A nanobody against a Loktanella response regulatory domain

The target was a response regulatory domain-containing protein from an unclassified Loktanella, possibly just one domain of it. Its binding site combined helical surface, carrying small or nonpolar side chains and a few charged ones, with neighboring loops.

Target sequence: MGHAGRNTRALIVEPDADLGRLWARHLEHLDIDVVLTATAPAAVTALEAGGFDVIVINLEQDNGSALAVADVASLRHPRANVVFVTSGRFFSDGSIFAFSGNARMMVQSTTPPDDLAQIVRHYGSGVSPADAVPQSPAKD

Starting nanobody (VHH): QVQLQESGGGLVQAGGSLRLSCAVSGITFSEAHLYWYRQAPGKQRELVAIISPEGSPTYADSAKGRFTISRDNTKNTVYLQMDNLKPEDTAVYYCNALSENVLYWGQGTQVTVSS

Modelled complex:
Amino acid sequence: MGHAGRNTRALIVEPDADLGRLWARHLEHLDIDVVLTATAPAAVTALEAGGFDVIVINLEQDNGSALAVADVASLRHPRANVVFVTSGRFFSDGSIFAFSGNARMMVQSTTPPDDLAQIVRHYGSGVSPADAVPQSPAKD
Amino acid sequence: QVQLQESGGGLVQAGGSLRLSCAVSGITFSEAHLYWYRQAPGKQRELVAIISPEGSPTYADSAKGRFTISRDNTKNTVYLQMDNLKPEDTAVYYCNALSENVLYWGQGTQVTVSS
């Protein structure tokens, strides 16, 4: 655990409110404080206020808005790790990792919520951004 | 049909200044976050500055103290004032708007800073 005396704080960007709440509840069970946002503008506003250790971004927004959020995350939270969630083959050439230095992992949206919660806890606990080596995204 | 048109780029000597402008149409400009990105040859695109709908700016470290982002909601225009320019600032500068969960891109304007 990288921060004694306070909970890990996570930002979730997930347009599906039911899925976002499901993820949030599993993270909260692990004593992670969660801010849940459904849109890129709301996420950017939250990032401007600060205070996140890990940022979870659904790439379902294939119009570039998820990358805009990741860029703000890199600027405002350079030590926070970014975990992308996908249901498809967004950036299958690995460009997402070159685009965001904070990107650590890409997971499928069908990932069991308990597994996602452990991944988020791991990356919210102070895992170094030096592990952000660009990789090809996993295929469905 | 959303359009972003950058202008104000050009050639300038080191230490000089340029003001970039980006006229935006086809979105509710007053509710958008506006961005300036730049891309130098052989490098990945870099976020330079963002300004919130309320007018609050955030800058990359490379831009702090030298660049100022601003917006004029009456003209639907976002600006980047670039002072004390360095050869390292040479890049294509792109205007972007984040509106309604879509990130819109401009065509870019070349800024070249000679030593």

All structures and binding effects here came from prediction rather than measurement. Residues are numbered sequentially along each chain, not by an antibody scheme.

At the start, the binder's CDR3 loop met the target around Ala40 and Ser65, its CDR1 touched Val44, Ala68 and Val72, and its CDR2 and framework reached Asp71, Leu75 and Arg76. Each variant was built on, and compared with, the best design so far, called the incumbent.

The Asn101Thr variant's predicted affinity fell below the incumbent's. In CDR3, Asn101 had packed against target Thr39 and hydrogen-bonded to the backbone of Ala40. Threonine kept only a backbone hydrogen bond to Ser65, probably being too short to replace the amide's contacts.

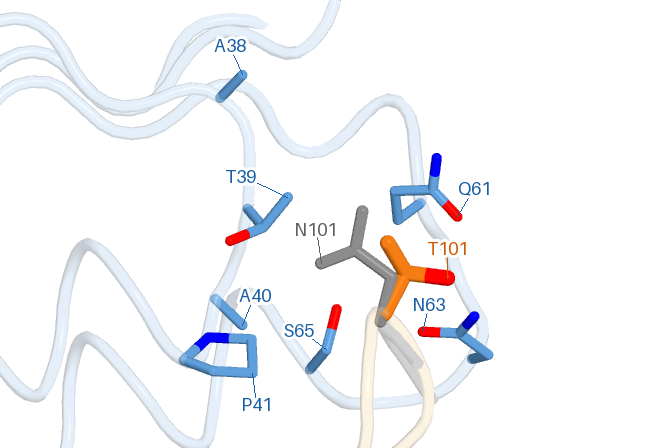
Asn101Thr near target Thr39, Ala40 and Ser65, with the old side chain gray, the new one orange and target residues blue. These views use one predicted model apiece and draw its polar contacts as dashes; a bond that most other predictions lack is treated as absent in the text.

The variant with Tyr35Gly, Thr58Phe and Val102Ile was dropped, with far worse predicted binding. Tyr35 in CDR1 had covered target Ala68 and Val72, Thr58 in CDR2 had rested on Leu75 and Arg76, and Val102 in CDR3 had grazed Asn63 and Ser65. No reliable complex emerged, so the loss could not be traced to one substitution.

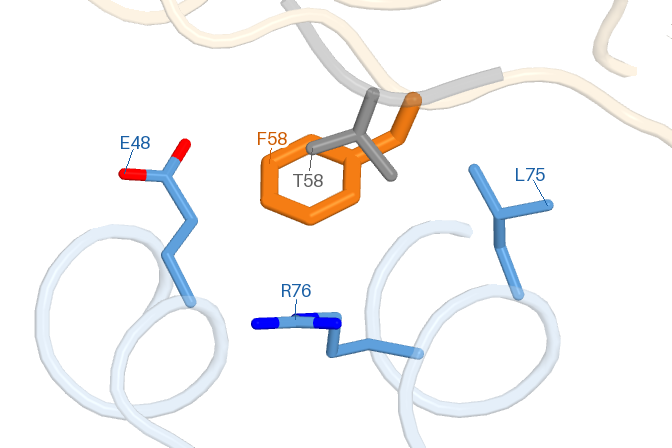
Thr58Phe beside target Glu48, Leu75 and Arg76.

Carrying Tyr35Leu and Leu98Ala, the binder formed a far weaker predicted interaction, with no dependable placement. Leu98 in CDR3 had lain against target Ala40, Pro41 and Ser65. Both substitutions shrank side chains that packed on the target, which may have left gaps.

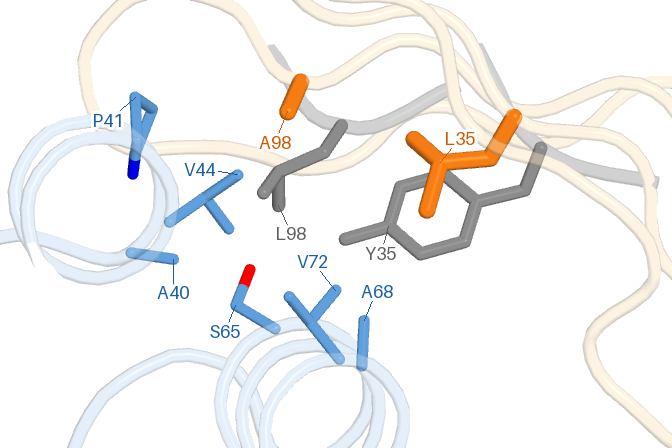
Leu98Ala and Tyr35Leu near target Ala40, Pro41, Ala68 and Val72.

For Leu98Gly, the model expected binding to fall steeply. This substitution alone left the binder without a credible pose. Glycine removes the whole side chain and loosens the backbone, so leucine probably served as a hydrophobic anchor against target Ala40 and Pro41.

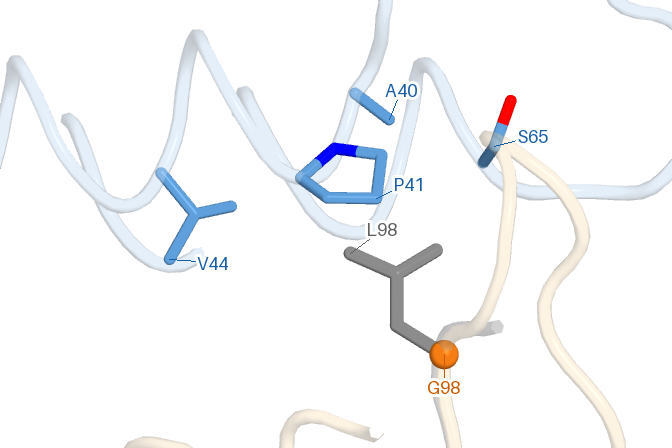
Leu98Gly laid onto the incumbent's pose, near target Ala40, Pro41 and Ser65.

Computationally, the binder carrying Ser52Asp and Leu98Met bound far less favorably than the incumbent, and its position was unresolved. Ser52 in CDR2 had brushed target Glu48, which could repel an aspartate. Methionine is hydrophobic but more flexible than leucine and might have fitted poorly; either explanation remained possible.

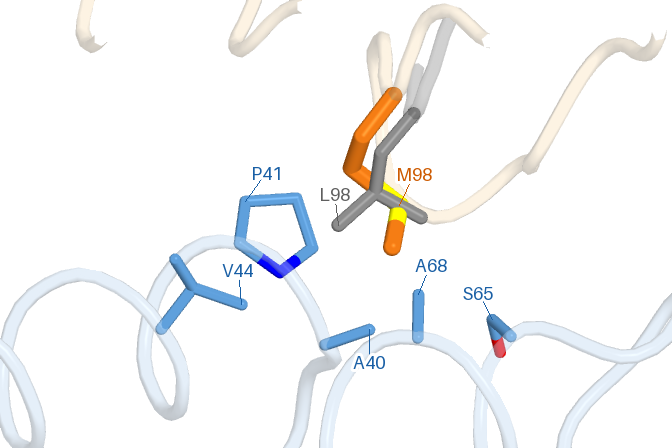
Leu98Met among target Ala40, Pro41, Ser65 and Ala68.

With Tyr35Asn, Asn101Trp and Leu103Phe, predicted affinity sank far below the incumbent's. Leu103 in CDR3 had sat against target Gly64 and Ala68. The variant enlarged two interface side chains and put an amide opposite nonpolar Ala68 and Val72, but without a trustworthy structure these effects were inseparable.

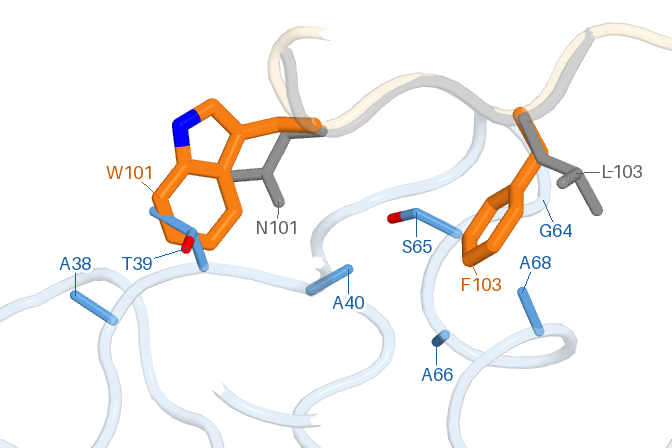
Asn101Trp and Leu103Phe laid onto the incumbent's pose, near target Thr39, Gly64 and Ala68.

The Leu98Gly, Asn101Val and Val102Ala variant was discarded, as it was predicted to bind far worse and found no settled pose. Removing the leucine from target Ala40 and Pro41 had already done this alone, so the result said little about the other two substitutions.

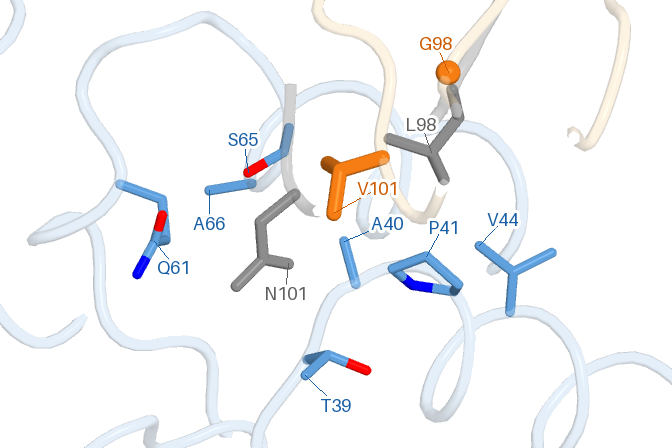
Asn101Val and Leu98Gly laid onto the incumbent's pose, near target Thr39, Ala40 and Pro41.

Carrying Glu54Ser, Glu100Asp and Leu103Gly, the binder made a much weaker modelled interaction and could not be placed reliably. Neither Glu54 in CDR2 nor Glu100 in CDR3 had touched the target consistently. Lost leucine packing on target Gly64 and Ala68 was therefore the likeliest cause, though it was not isolated.

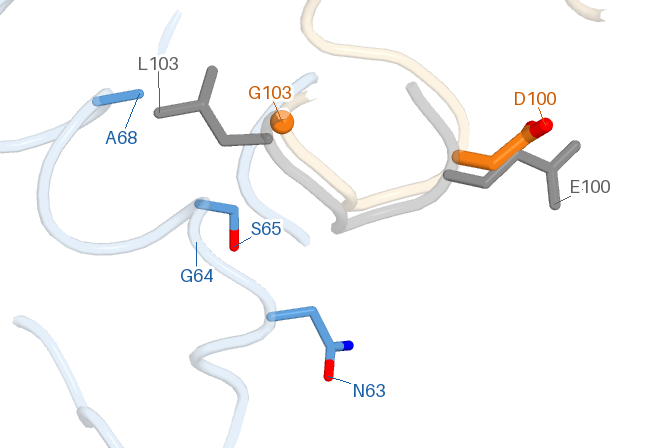
Leu103Gly and Glu100Asp near target Asn63, Gly64 and Ala68.

For Pro57Asn, Asn101Val and Val102Thr together, binding was expected to rise, and this variant became the incumbent. Position 57 in CDR2 made no steady contact before or after. Val101 gave up asparagine's contacts with target Thr39 and Ala40 but paired its backbone with those of Asn63 and Ser65, while Thr102 packed on Asn63. Binder Glu100 took over, packing on Thr39 and bonding backbone to backbone with Ala40, and binder Ile50 reached Val72. CDR3 seemed to have settled into better main-chain pairing, although no single substitution could claim the gain.

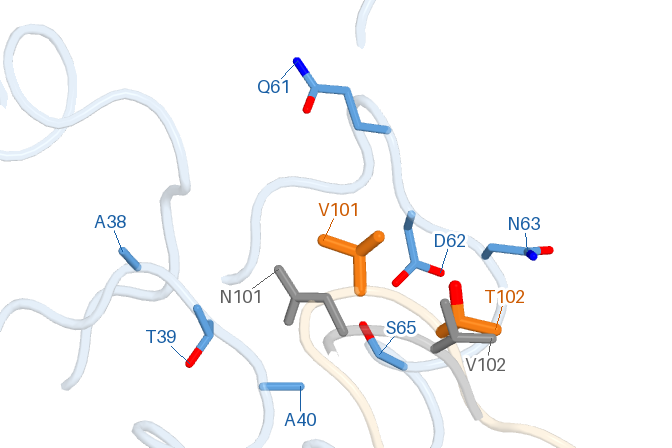
Asn101Val and Val102Thr near target Thr39, Asn63 and Ser65.

In the calculations, the binder with His33Ala, Tyr35Arg and Leu103Ile bound far less favorably than the new incumbent, with no convincing complex. His33 in CDR1 had packed on target Pro41 and Val44. Removing that ring, placing a charge by Ala68 and Val72, or moving the branch point of side chain 103 could each have disturbed the fit.

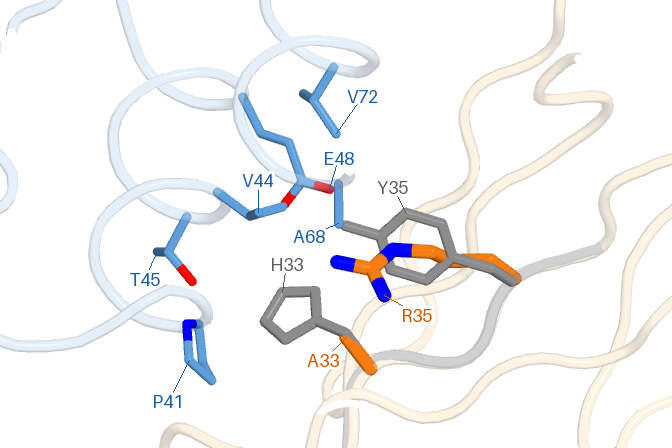
Tyr35Arg and His33Ala laid onto the incumbent's pose, near target Pro41, Val44 and Val72.

The His33Tyr and Thr102Ala variant's computed affinity lay far below the incumbent's. The larger ring may have crowded target Pro41 and Val44, and alanine offered less surface to Asn63. The pose was too uncertain to tell.

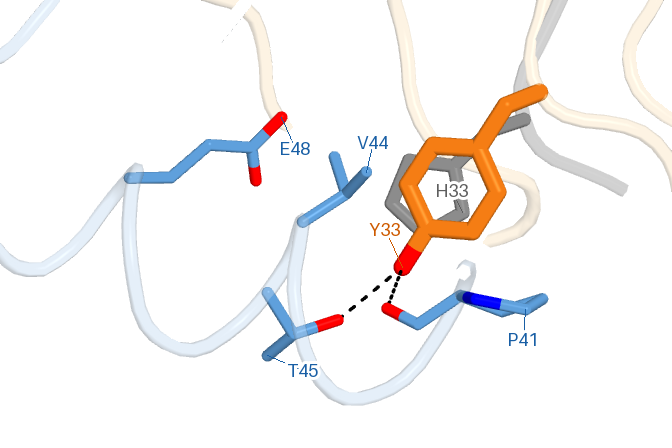
His33Tyr beside target Pro41, Val44 and Glu48.

The variant with Val101Asp and Leu103Tyr was set aside, with weaker predicted binding. Asp101 packed on target Thr39 and Pro41 and hydrogen-bonded to Ala40 and Ser65, while Tyr103 kept leucine's contacts and added Leu67. However, position 101 lost its backbone pairing with Asn63, and binder Glu100 lost Thr39 and Ala40. The new contacts perhaps did not repay those losses and the cost of stripping water from a carboxylate.

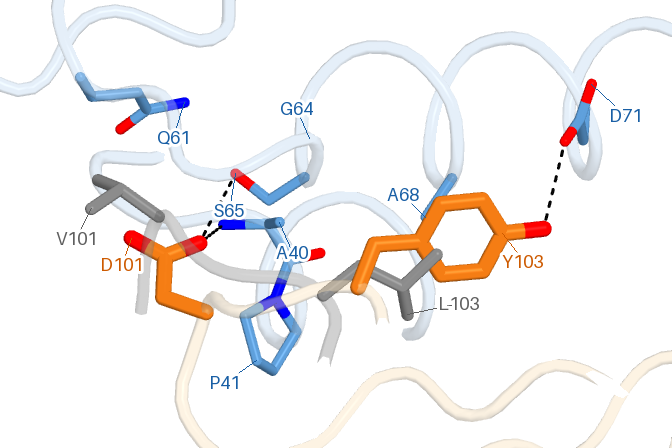
Val101Asp and Leu103Tyr near target Ala40, Ser65 and Ala68.

Carrying Ser52Arg, Val101Thr and Leu103Thr, the binder was predicted to interact far more weakly, and no clear pose formed. Arginine might in principle have paired with target Glu48, but threonine at 103 offered less nonpolar surface to Gly64 and Ala68. The cause stayed open.

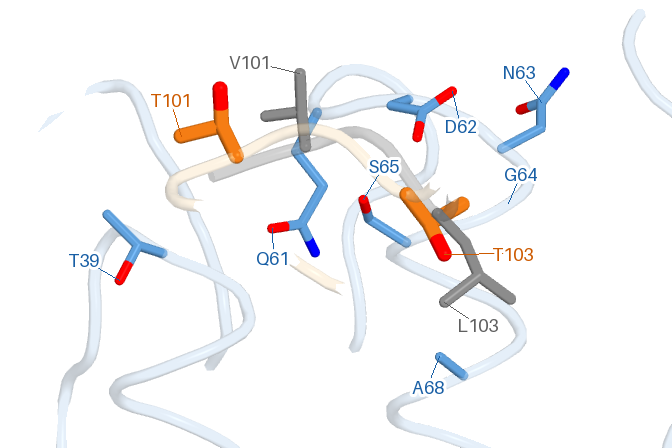
Val101Thr and Leu103Thr near target Asn63, Gly64 and Ala68.

For Val101Tyr, the model expected binding to rise, making it the incumbent. Tyrosine kept backbone hydrogen bonds to target Asn63 and Ser65 and newly packed on Pro15. Aromatic rings stack well against proline, and this added reach plausibly explained the gain from a single substitution.

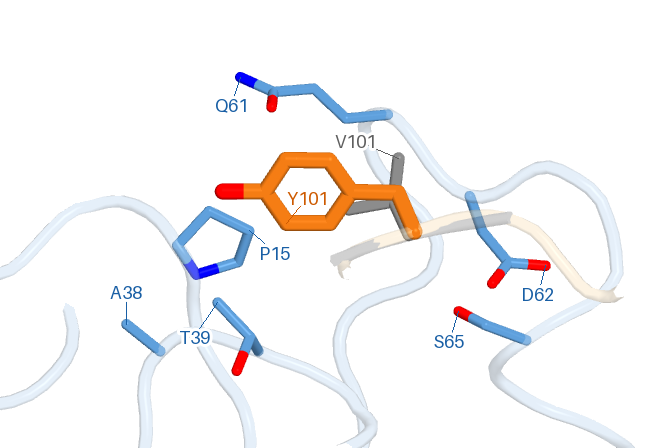
Val101Tyr near target Pro15, Thr39 and Ser65.

Computationally, the binder carrying Glu100Tyr and Thr102Lys bound much less favorably and lacked a dependable pose. Glu100 had engaged target Thr39 and Ala40, and Thr102 had leaned on Asn63. A bulky ring and a long cation flanking Tyr101 may have disrupted the loop's fit.

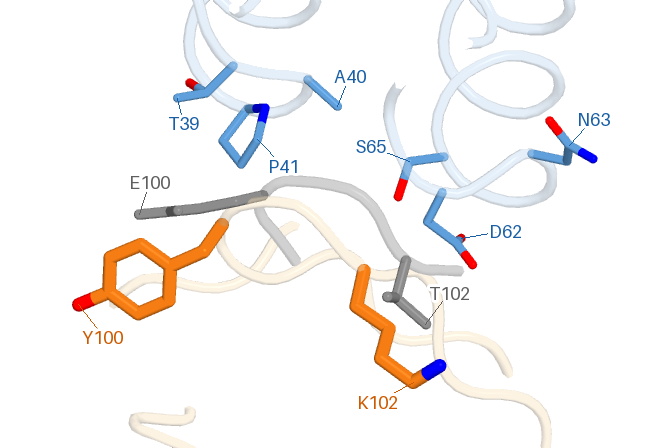
Glu100Tyr and Thr102Lys near target Thr39, Ala40 and Asn63.

With Tyr35Ile and Ser99Val, predicted affinity rose above the incumbent's, and both were carried forward. Ile35 only grazed target Ala68, where tyrosine had packed on Ala68 and Val72. Val99 in CDR3 just brushed Pro41, whereas serine had also skimmed Ala40 and Ser65. Binder Ser56 gained a hydrogen bond to Glu48, but binder Leu47 lost Leu75 and Glu100 lost Thr39. These contacts did not readily explain the improvement, though they showed that tyrosine was dispensable at 35 in this setting.

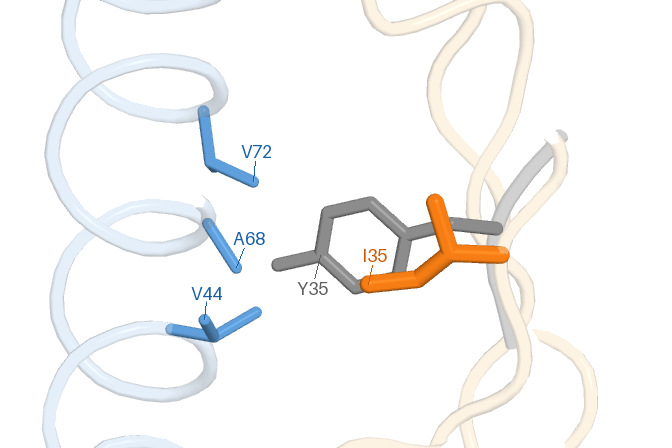
Tyr35Ile near target Val44, Ala68 and Val72.

The Glu100Arg and Leu103Lys variant was rejected, with far worse predicted binding and a different pose. Arg100 lost the backbone bond to target Ala40 and merely skimmed Asn63, Gly64 and Leu67. Lys103 left Asn63, Gly64 and Ala68 to form a salt bridge with Asp71 and contact Phe99. That charge pair apparently could not replace the original CDR3 fit.

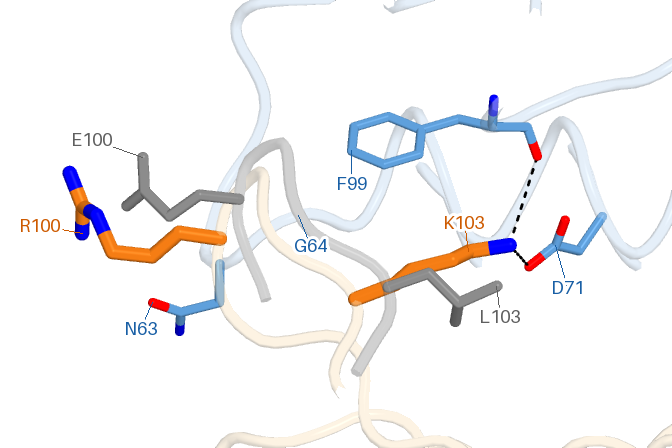
Leu103Lys and Glu100Arg near target Asn63, Asp71 and Phe99, with the old binder laid onto the new pose.

The best design combined Tyr35Ile, Pro57Asn, Ser99Val, Asn101Tyr and Val102Thr. It was predicted to bind far better than the start, with a confidently modelled interface.

Final sequence: QVQLQESGGGLVQAGGSLRLSCAVSGITFSEAHLIWYRQAPGKQRELVAIISPEGSNTYADSAKGRFTISRDNTKNTVYLQMDNLKPEDTAVYYCNALVEYTLYWGQGTQVTVSS

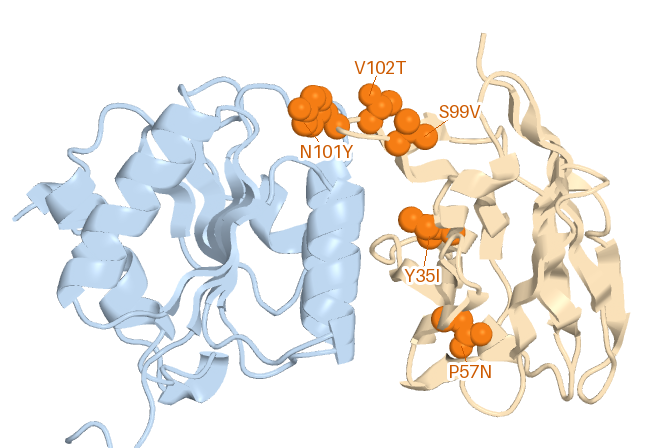
The whole final complex, with the target pale blue, the binder pale orange and side chains that differ from the start as orange spheres.

For this target, the predictions favored a CDR3 whose backbone hydrogen-bonded to target Ala40, Asn63 and Ser65. The clearest side-chain preferences were leucine at binder position 98, against Ala40 and Pro41, and tyrosine at 101, reaching Pro15. Evidence from combined substitutions also supported leucine at 103 over Gly64 and Ala68, threonine at 102 against Asn63, histidine at 33 against Pro41 and Val44, and compact hydrophobic residues at 35 and 99. Around this core, binder Tyr37, Gln44, Ser56 and Thr58 supplied hydrogen bonds to target Asp71, Ala98, Glu48 and Arg76, respectively, though their contributions were never isolated. The predictions argued against stripping the side chain from 98 and, less directly, against shrinking 103 or adding positive charges to CDR3. Extra contacts were not favored when they came at the expense of that loop's backbone pairing.